The target is an Imm61 family immunity protein from an unclassified Mycobacterium.

Target sequence: MTAAPTFSADLLQWARRAGYALTPSDSSGAAILWSDPGGETRYYTRQGDDGWLMLTRASRGGGEQFTLRASSMDVLERYLFGVFGDVIRDDEGLPILRSPWAESDVAVGYNLSPISEDGFMTLSTADSTALAVAQGKTTGLLELVPLSQYLRLNISELKDSFLSEDGAPLMSGDSYTRTSNQ

Starting nanobody, numbered sequentially like the target: QVQLQESGGGLVQAGGSLRLSCAASEHTSDLKATGWFRQAPGKEREFVAAISEKSGRTYYADSVKGRFTISRDNAKRTQYLQMSSLKPEDTAVYYCAADLYRVYPPSVDYWDYWGQGTQVTVSS

Predicted structure:
Amino acid sequence: MTAAPTFSADLLQWARRAGYALTPSDSSGAAILWSDPGGETRYYTRQGDDGWLMLTRASRGGGEQFTLRASSMDVLERYLFGVFGDVIRDDEGLPILRSPWAESDVAVGYNLSPISEDGFMTLSTADSTALAVAQGKTTGLLELVPLSQYLRLNISELKDSFLSEDGAPLMSGDSYTRTSNQ
Amino acid sequence: QVQLQESGGGLVQAGGSLRLSCAASEHTSDLKATGWFRQAPGKEREFVAAISEKSGRTYYADSVKGRFTISRDNAKRTQYLQMSSLKPEDTAVYYCAADLYRVYPPSVDYWDYWGQGTQVTVSS
Repeated sequence: MTAAPTFSADLLQWARRAGYALTPSDSSGAAILWSDPGGETRYYTRQGDDGWLMLTRASRGGGEQFTLRASSMDVLERYLFGVFGDVIRDDEGLPILRSPWAESDVAVGYNLSPISEDGFMTLSTADSTALAVAQGKTTGLLELVPLSQYLRLNISELKDSFLSEDGAPLMSGDSYTRTSNQ
Repeated sequence: QVQLQESGGGLVQAGGSLRLSCAASEHTSDLKATGWFRQAPGKEREFVAAISEKSGRTYYADSVKGRFTISRDNAKRTQYLQMSSLKPEDTAVYYCAADLYRVYPPSVDYWDYWGQGTQVTVSS
């Protein structure tokens, strides 16, 4: 039996700022982040036998729908910092971040696979270490391109990006901040 | 389960205006966003506009910015798309949509609830 994964204190604080509370474990081994009031929106996280994390989401009385697989909690949490970061910006009156999501916007050092026969797209490091999997061509880009950019930043920088007016250091104008040495 | 019903579509001359309405069958307090998509014949459904249900902030596709305005009347559980300076390329079926998860979901794949659609036709 695989125990429910444990979120970092930083992510839990961030989620609460976005209006999400934690149920640490349910009968299926999921850790659940759910929206106030009443838990109408829920994110379920489970760890598989291969060590990968499965993120699903559900609303109201509906069933769980696939959202993301991640190779580690570090990867999964960066994704969730982005999801909740957008909510925090909206709640707190900051401008939306129009985070680019074209294939050409993938961060240096990362690659996206072509969409598979089963409809999945994989984000990997340049040396082909798989980091995350998303479903759908458009949805895969929307999920994985920004994630590739979040992976460049430490957690403090990522939080700062979602709390700053212009999105720095994640963003520079309407584009992601370049990280290449000059 | 939220049911969405569009109204206000029709035929209009280029340069003209229309206002679309989207009524929700029940309360929308748990929604993150509502908005509009459109689908022209032979094309994929594309994002038009959205409004955050909590903050009231609005978002627009570049092709409609400055010409379309989304707004809402929470007392009537209705949101509106005011379309002006209409062009023949705005001809499409317009769909109202609602989402439970994100405040700015530009892709059809994110949206949880959909209306039946209303035809807008812009003649030259």

Every structure and effect described here comes from a computed prediction of the complex, not from measurement.

Round 1 makes S52G in the binder's CDR2 loop and Y101I and V103L in CDR3. Ser52 hydrogen-bonds to the target's Asp90, Val103 rests against that same residue, and Tyr101 lies on the target's Thr41 and Arg57 to Ser59. The variant ranks far lower. It has no reliable placement on the target, so the cause is unclear, though it gives up both a hydroxyl for Asp90 and a broad aromatic face.

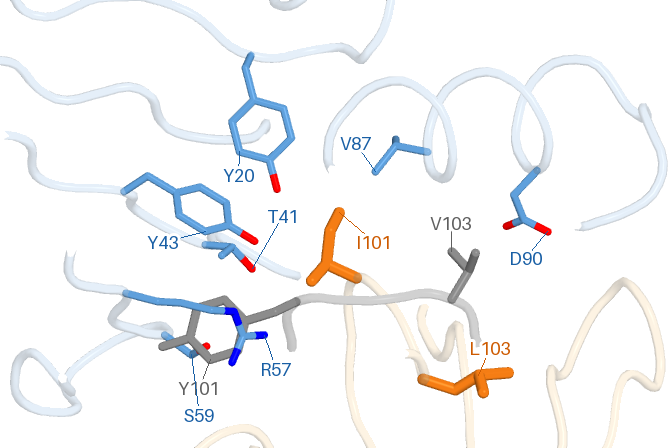
Y101I and V103L near the target's Thr41, Arg57, Ser59 and Asp90, with old side chains gray, new ones orange and target residues blue. Dashes in these pictures mark polar contacts in a single prediction; the discussion ignores those that don't recur across predictions.

Round 2 returns to the starting design with V103H, Y110W and Y113G, all in CDR3. Val103 touches the target's Asp90, Tyr110 packs against Leu142 and hydrogen-bonds to Glu143, and Tyr113 grazes Arg60. This is a much poorer predicted binder. Its position is again uncertain, and the loss of the tyrosine hydroxyl at 110 is just one possible cause.

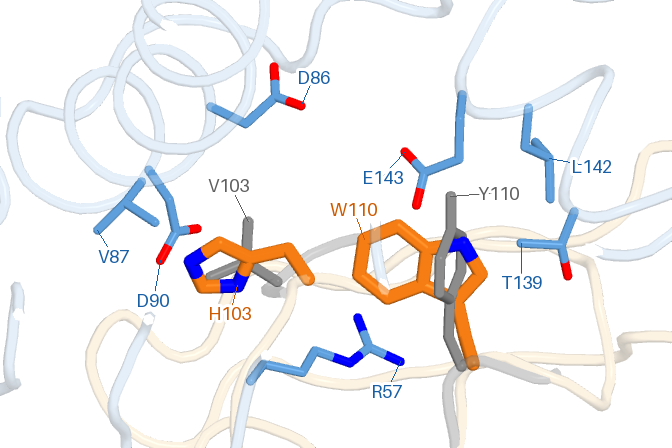
Y110W and V103H, overlaid on the earlier pose, near the target's Asp90, Leu142 and Glu143.

Round 3 tries Y101D, R102E and D109H in CDR3. Tyr101 covers the target's strand around Ala58, Arg102 forms a salt bridge with Glu143, and Asp109 hydrogen-bonds to Thr139. The design comes out far behind in the prediction. No dependable pose emerges, but adding two carboxylates near an already acidic surface plausibly causes repulsion.

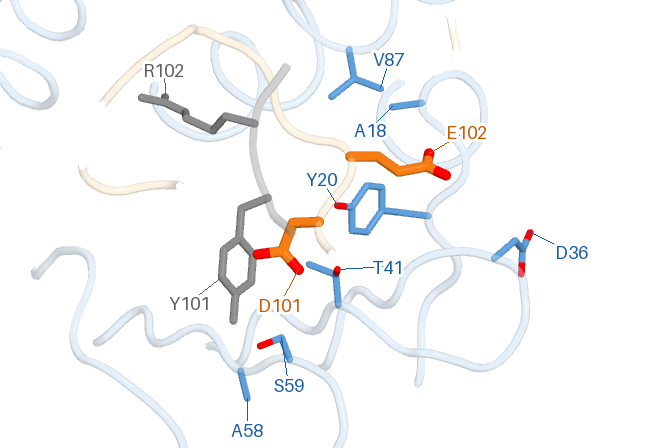
Y101D and R102E, overlaid on the earlier pose, near the target's Thr41, Ala58, Ser59 and Val87.

Round 4 combines S55D in CDR2 with S107Y and D109P in CDR3. Ser55 hydrogen-bonds to the target's Asp90 and Asp109 to Thr139, while Ser107 brushes the helix carrying Thr139. The combination is predicted to weaken binding greatly, and the model cannot place it confidently. Asp55 may repel Asp90, and proline may distort the loop.

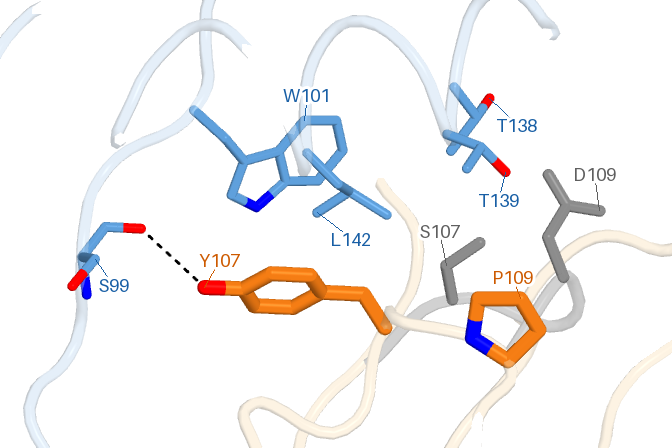
S107Y and D109P near the target's Thr138, Thr139 and Leu142.

Round 5 makes one mutation, K32R in CDR1, where the lysine only skims the target's Tyr20 and Thr41. The variant ranks far higher and becomes the best design so far. Arg32 forms salt bridges with the target's Asp90 and Asp91. Since the charge is unchanged, the gain probably comes from arginine's reach and its broad guanidinium group, which can engage neighboring carboxylates together.

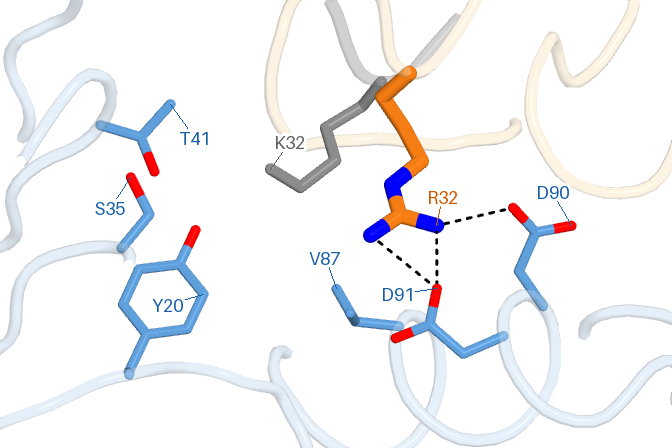
K32R with the target's Tyr20, Thr41, Asp90 and Asp91.

Round 6 adds V103P, Y104F and D112S in CDR3. Val103 packs against the target's Asp90 and Ile96, Tyr104 touches Ile96 and hydrogen-bonds to Arg98, and Asp112 pairs with Arg57 and Ser59. The result ranks far lower. Pro103 touches Asp86 and Asp90, Phe104 keeps only Ile96, and Ser112 finds no lasting partner. The lost polar bonds are a likely cost, though their separate shares are unknown.

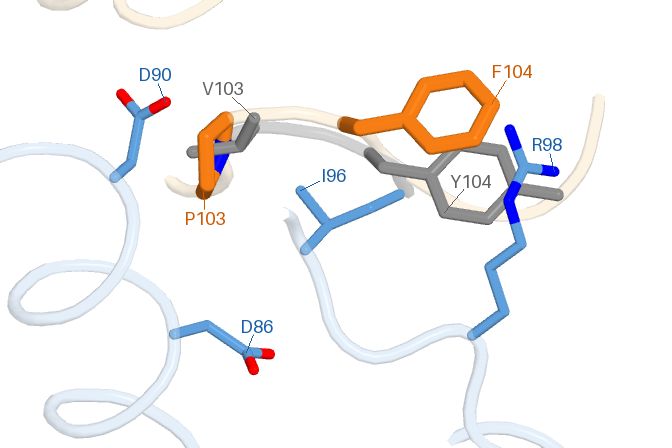
V103P and Y104F with the target's Asp86, Asp90, Ile96 and Arg98.

Round 7 tests L100Y, Y101H and Y113W in CDR3. Leu100 touches the target's Thr41 and Arg60, Tyr101 lies on Thr41, Tyr43 and Arg57, and Tyr113 is loosely near Ser59 and Arg60. The prediction is essentially unchanged, so the mutations are not kept. Tyr100 hydrogen-bonds to Arg60, His101 to the Ala58 backbone and Trp113 to Ser59. These strands seem to tolerate different rings, but extra contacts need not improve a design.

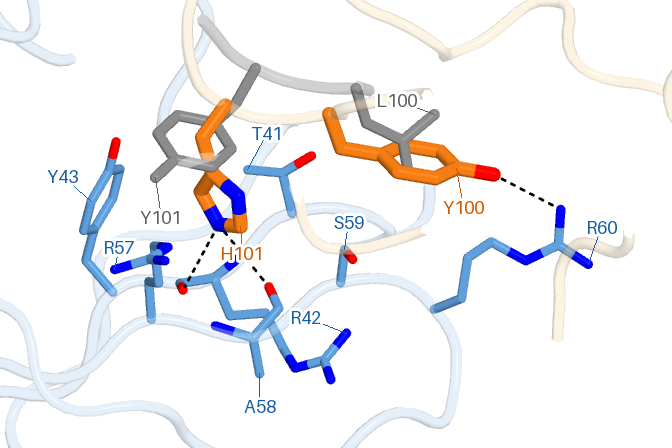
Y101H and L100Y with the target's Thr41, Tyr43, Ala58, Ser59 and Arg60.

Round 8 makes Y59L in CDR2 and P106L and Y110H in CDR3. Tyr59 packs on the target's Ile96 and bonds to its backbone, Pro106 touches Leu142, and Tyr110 hydrogen-bonds to Glu143. This variant comes out behind in the prediction. Leu59 shifts to Arg98, Leu106 adds Trp101, and His110 touches only Leu142. The added packing apparently fails to repay the lost hydrogen bonds.

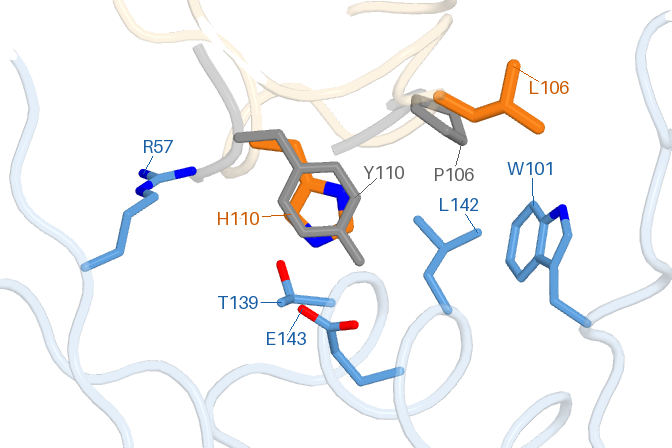
Y110H and P106L with the target's Trp101, Leu142 and Glu143.

Round 9 brings Y101F, R102L and S107N to CDR3. Tyr101 rests on the target's Thr41, Tyr43 and Arg57, Arg102 bonds to Tyr79 and Glu143, and Ser107 hydrogen-bonds to Thr139. Together they are predicted to strengthen binding, and all three are carried forward. Phe101 also reaches Ser59, Leu102 packs against Asp90, and Asn107 keeps the Thr139 bond while touching Leu142. Closer packing may outweigh the lost salt bridge, but no single mutation can be credited.

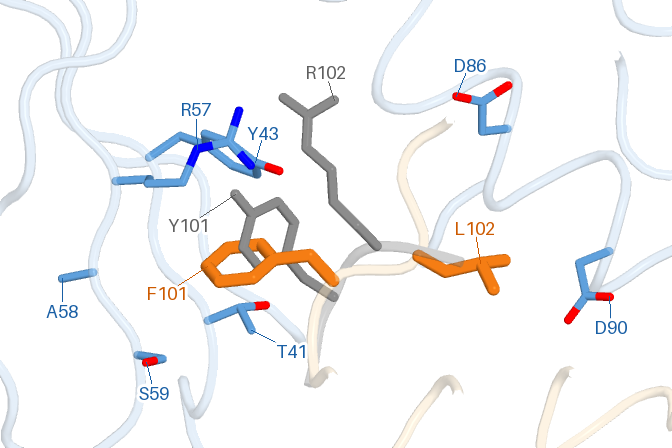
Y101F and R102L with the target's Thr41, Tyr43, Arg57, Ser59 and Asp90.

Round 10 tries K54S in CDR2 with N107D and Y110H in CDR3. Lys54 forms a salt bridge with the target's Asp91, Asn107 hydrogen-bonds to Thr139, and Tyr110 to Glu143. The variant ranks far lower and has no trustworthy pose. Shifting the binder's charge toward negative probably suits these acidic helices badly, and Tyr110 is missing too.

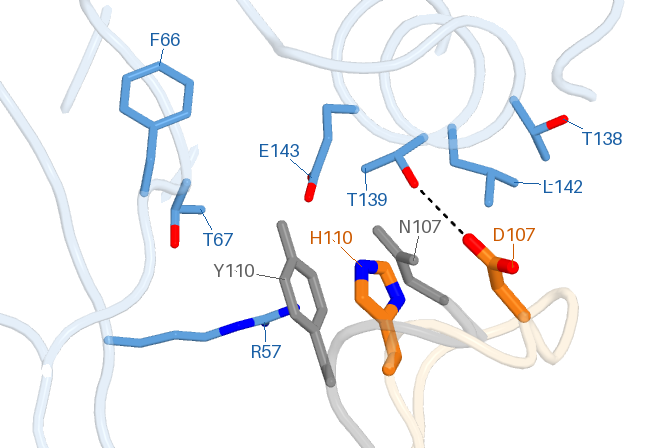
Y110H and N107D near the target's Arg57, Thr139, Leu142 and Glu143.

Round 11 changes CDR2 with S55K, T58F and Y59D. Ser55 hydrogen-bonds to the target's Asp90, Thr58 has no consistent partner, and Tyr59 leans on Ile96. A much poorer predicted binder results. Lys55 moves to Gly93, Phe58 hardly reaches Ile96, and Asp59 forms a salt bridge with Arg98. That exposed ion pair may be worth less than the Asp90 bond and Ile96 packing that are lost.

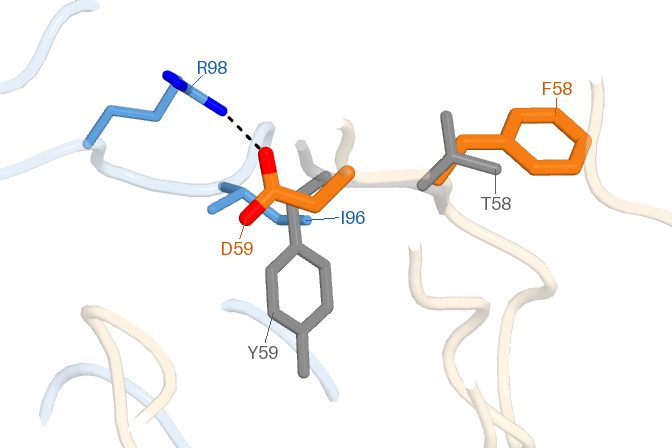
Y59D and T58F with the target's Ile96 and Arg98.

Round 12 makes V103N, P105T and Y110A in CDR3. Val103 sits lightly near the target's Tyr43 and Asp86, Pro105 packs against Trp101 and Leu142, and Tyr110 lies on Arg57 and bonds to Glu143. The design falls far behind in the prediction. Asn103 makes no stable contact, Thr105 keeps only Leu142, and Ala110 scarcely reaches Arg57. Thinner packing and the missing Glu143 bond are likely causes.

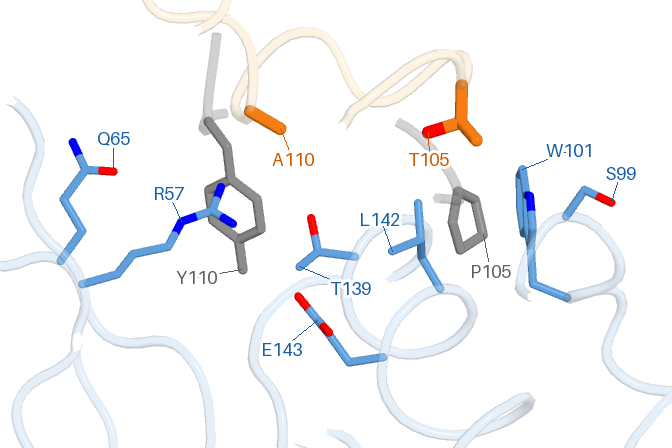
Y110A and P105T with the target's Arg57, Trp101, Leu142 and Glu143.

Round 13 makes Y110F alone, removing the hydroxyl from the CDR3 tyrosine that lies on the target's Arg57 and bonds to Glu143. This is predicted to weaken binding sharply. Phe110 still packs, on Arg57 and Thr139, but the Glu143 bond disappears, as does the bond from the binder's Asp109 backbone to the target's Gln65. The hydroxyl seems to anchor this stretch of loop, which fits the lower ranking of every variant that replaces Tyr110.

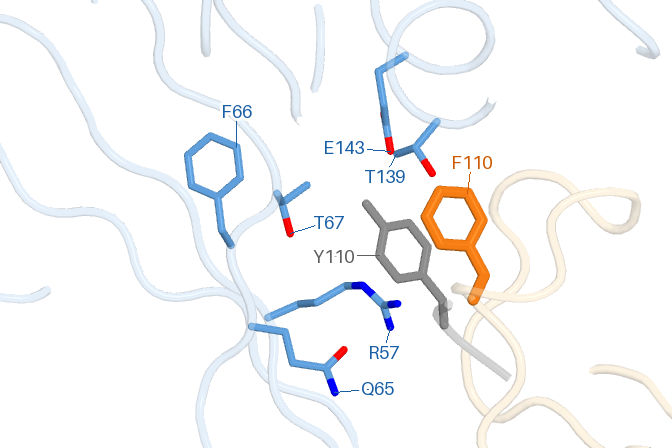
Y110F with the target's Arg57, Gln65, Thr139 and Glu143.

Round 14 tests Y104R in CDR3. Tyr104 packs against the target's Ile96, Arg98 and Ser99, and its backbone bonds to Asp86. The variant ranks lower. Arg104 turns to form a salt bridge with Asp86 and a hydrogen bond with Tyr150, while the binder's Pro105 loses Trp101 and Leu142. The new charge pair appears to come at the expense of the loop's fit.

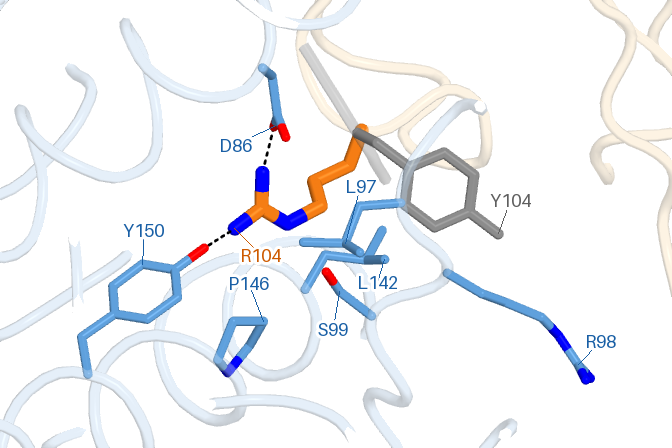
Y104R with the target's Asp86, Arg98, Ser99, Pro146 and Tyr150.

Round 15 introduces R57N and Y59N in CDR2 and D109N in CDR3. The binder's Arg57 bonds to the backbone of the target's Gly93 and Leu94, Tyr59 touches Ile96, and the Asp109 backbone bonds to Gln65. This better predicted binder becomes the best design so far. Asn57 keeps the Leu94 bond and touches Ile96, Asn59 adds a hydrogen bond to Arg98, and Asn109 adds one to Thr139. Compact, neutral amides seem to suit these sites, though their contributions cannot be separated.

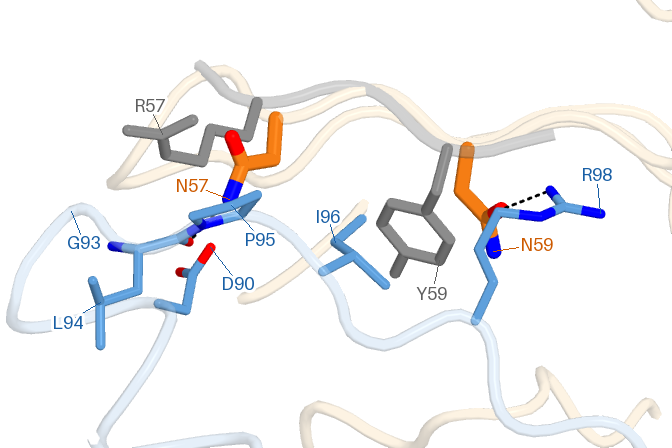
R57N and Y59N with the target's Gly93, Leu94, Ile96 and Arg98.

Round 16 makes S52R in CDR2 and L100Y and L102F in CDR3. Ser52 hydrogen-bonds to the target's Asp90, Leu100 touches Arg60, and Leu102 packs against Val87 and Asp90. The trio comes out behind in the prediction. Arg52 pairs with Asp86, Tyr100 shifts to Glu40, Thr41 and Ser59, and Phe102 makes only glancing contact with Asp86. Tyr100 is tolerated in round 7, so bulk at 52 or 102 is the likelier problem.

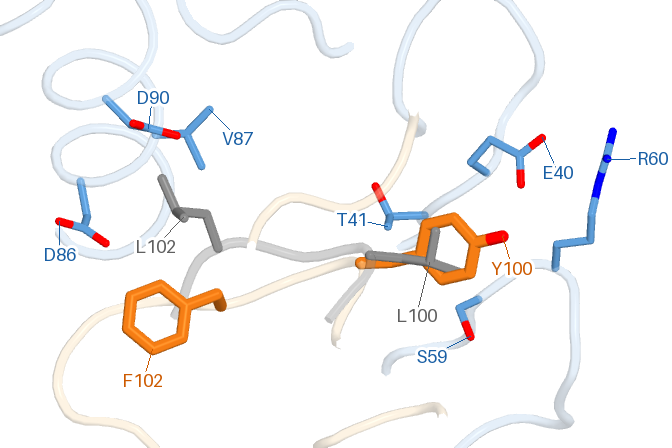
L100Y and L102F with the target's Glu40, Thr41, Arg60, Val87 and Asp90.

Round 17 tries K54R in CDR2, where the lysine forms a salt bridge with the target's Asp91. The variant ranks about level and is not adopted. Arg54 makes the same salt bridge, suggesting that either positive side chain serves here.

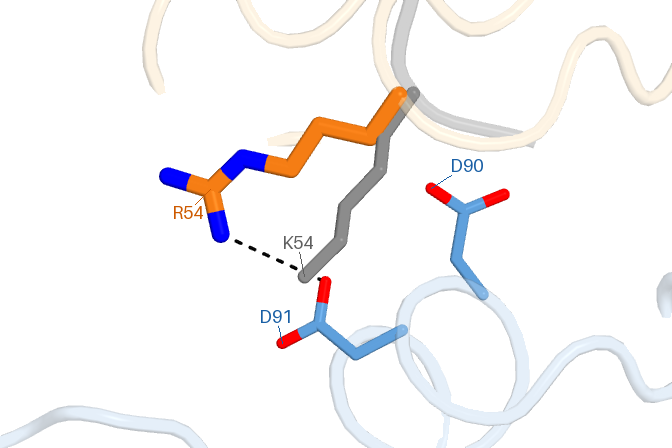
K54R with the target's Asp90 and Asp91.

Round 18 combines S52N in CDR2 with F101Y and N109Q in CDR3. Ser52 hydrogen-bonds to the target's Asp90, Phe101 spans Thr41, Tyr43 and Arg57 to Ser59, and Asn109 bonds to Gln65 and Thr139. The design ranks far lower, with no convincing pose to explain why. Earlier designs accommodate Tyr101, so the larger side chains at 52 and 109 are reasonable suspects.

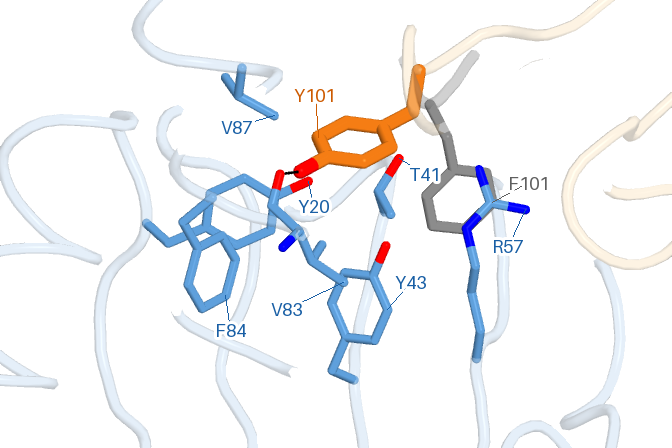
F101Y near the target's Tyr20, Thr41, Tyr43, Arg57 and Val87.

The best design overall comes from round 15 and carries K32R, R57N, Y59N, Y101F, R102L, S107N and D109N. It ranks far higher than the start, and its interface is confidently predicted.

Final sequence: QVQLQESGGGLVQAGGSLRLSCAASEHTSDLRATGWFRQAPGKEREFVAAISEKSGNTNYADSVKGRFTISRDNAKRTQYLQMSSLKPEDTAVYYCAADLFLVYPPNVNYWDYWGQGTQVTVSS

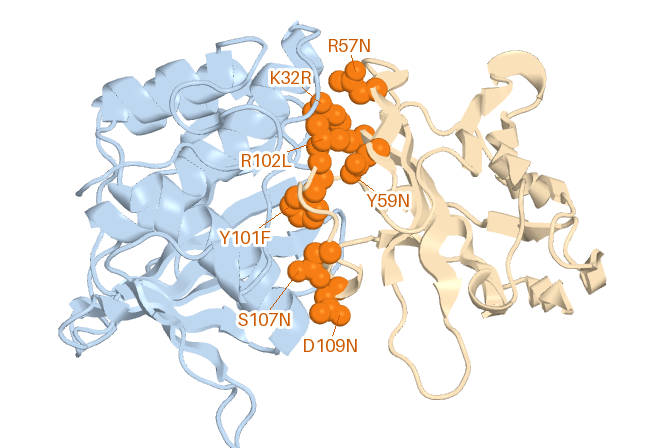
The final complex, with the target pale blue, the binder pale orange and side chains that differ from the start as orange spheres.

The predictions favor a binder that meets the target's Asp90 and Asp91 with arginine at position 32, lysine or arginine at 54, and small hydroxyls at 52 and 55. They also favor tyrosine at 110, with its hydroxyl on the target's Glu143. Arg32 and Tyr110 have the strongest support, since single mutations at those positions have large effects.

Elsewhere, the preferred design places an aromatic ring at 101 over the target's Thr41, Tyr43 and Arg57, leucine at 102 against Val87, tyrosine at 104 on Ile96, and proline at 105 against Trp101 and Leu142. Asparagines at 57 and 59 follow the target's Leu94 to Arg98 loop, and those at 107 and 109 bond to Thr139, although these were adopted only in combination with other mutations.

The predictions argue against adding negative charge near the acidic helices, replacing Ser52 or Ser55, removing the Tyr110 hydroxyl, and giving up established packing for a new salt bridge.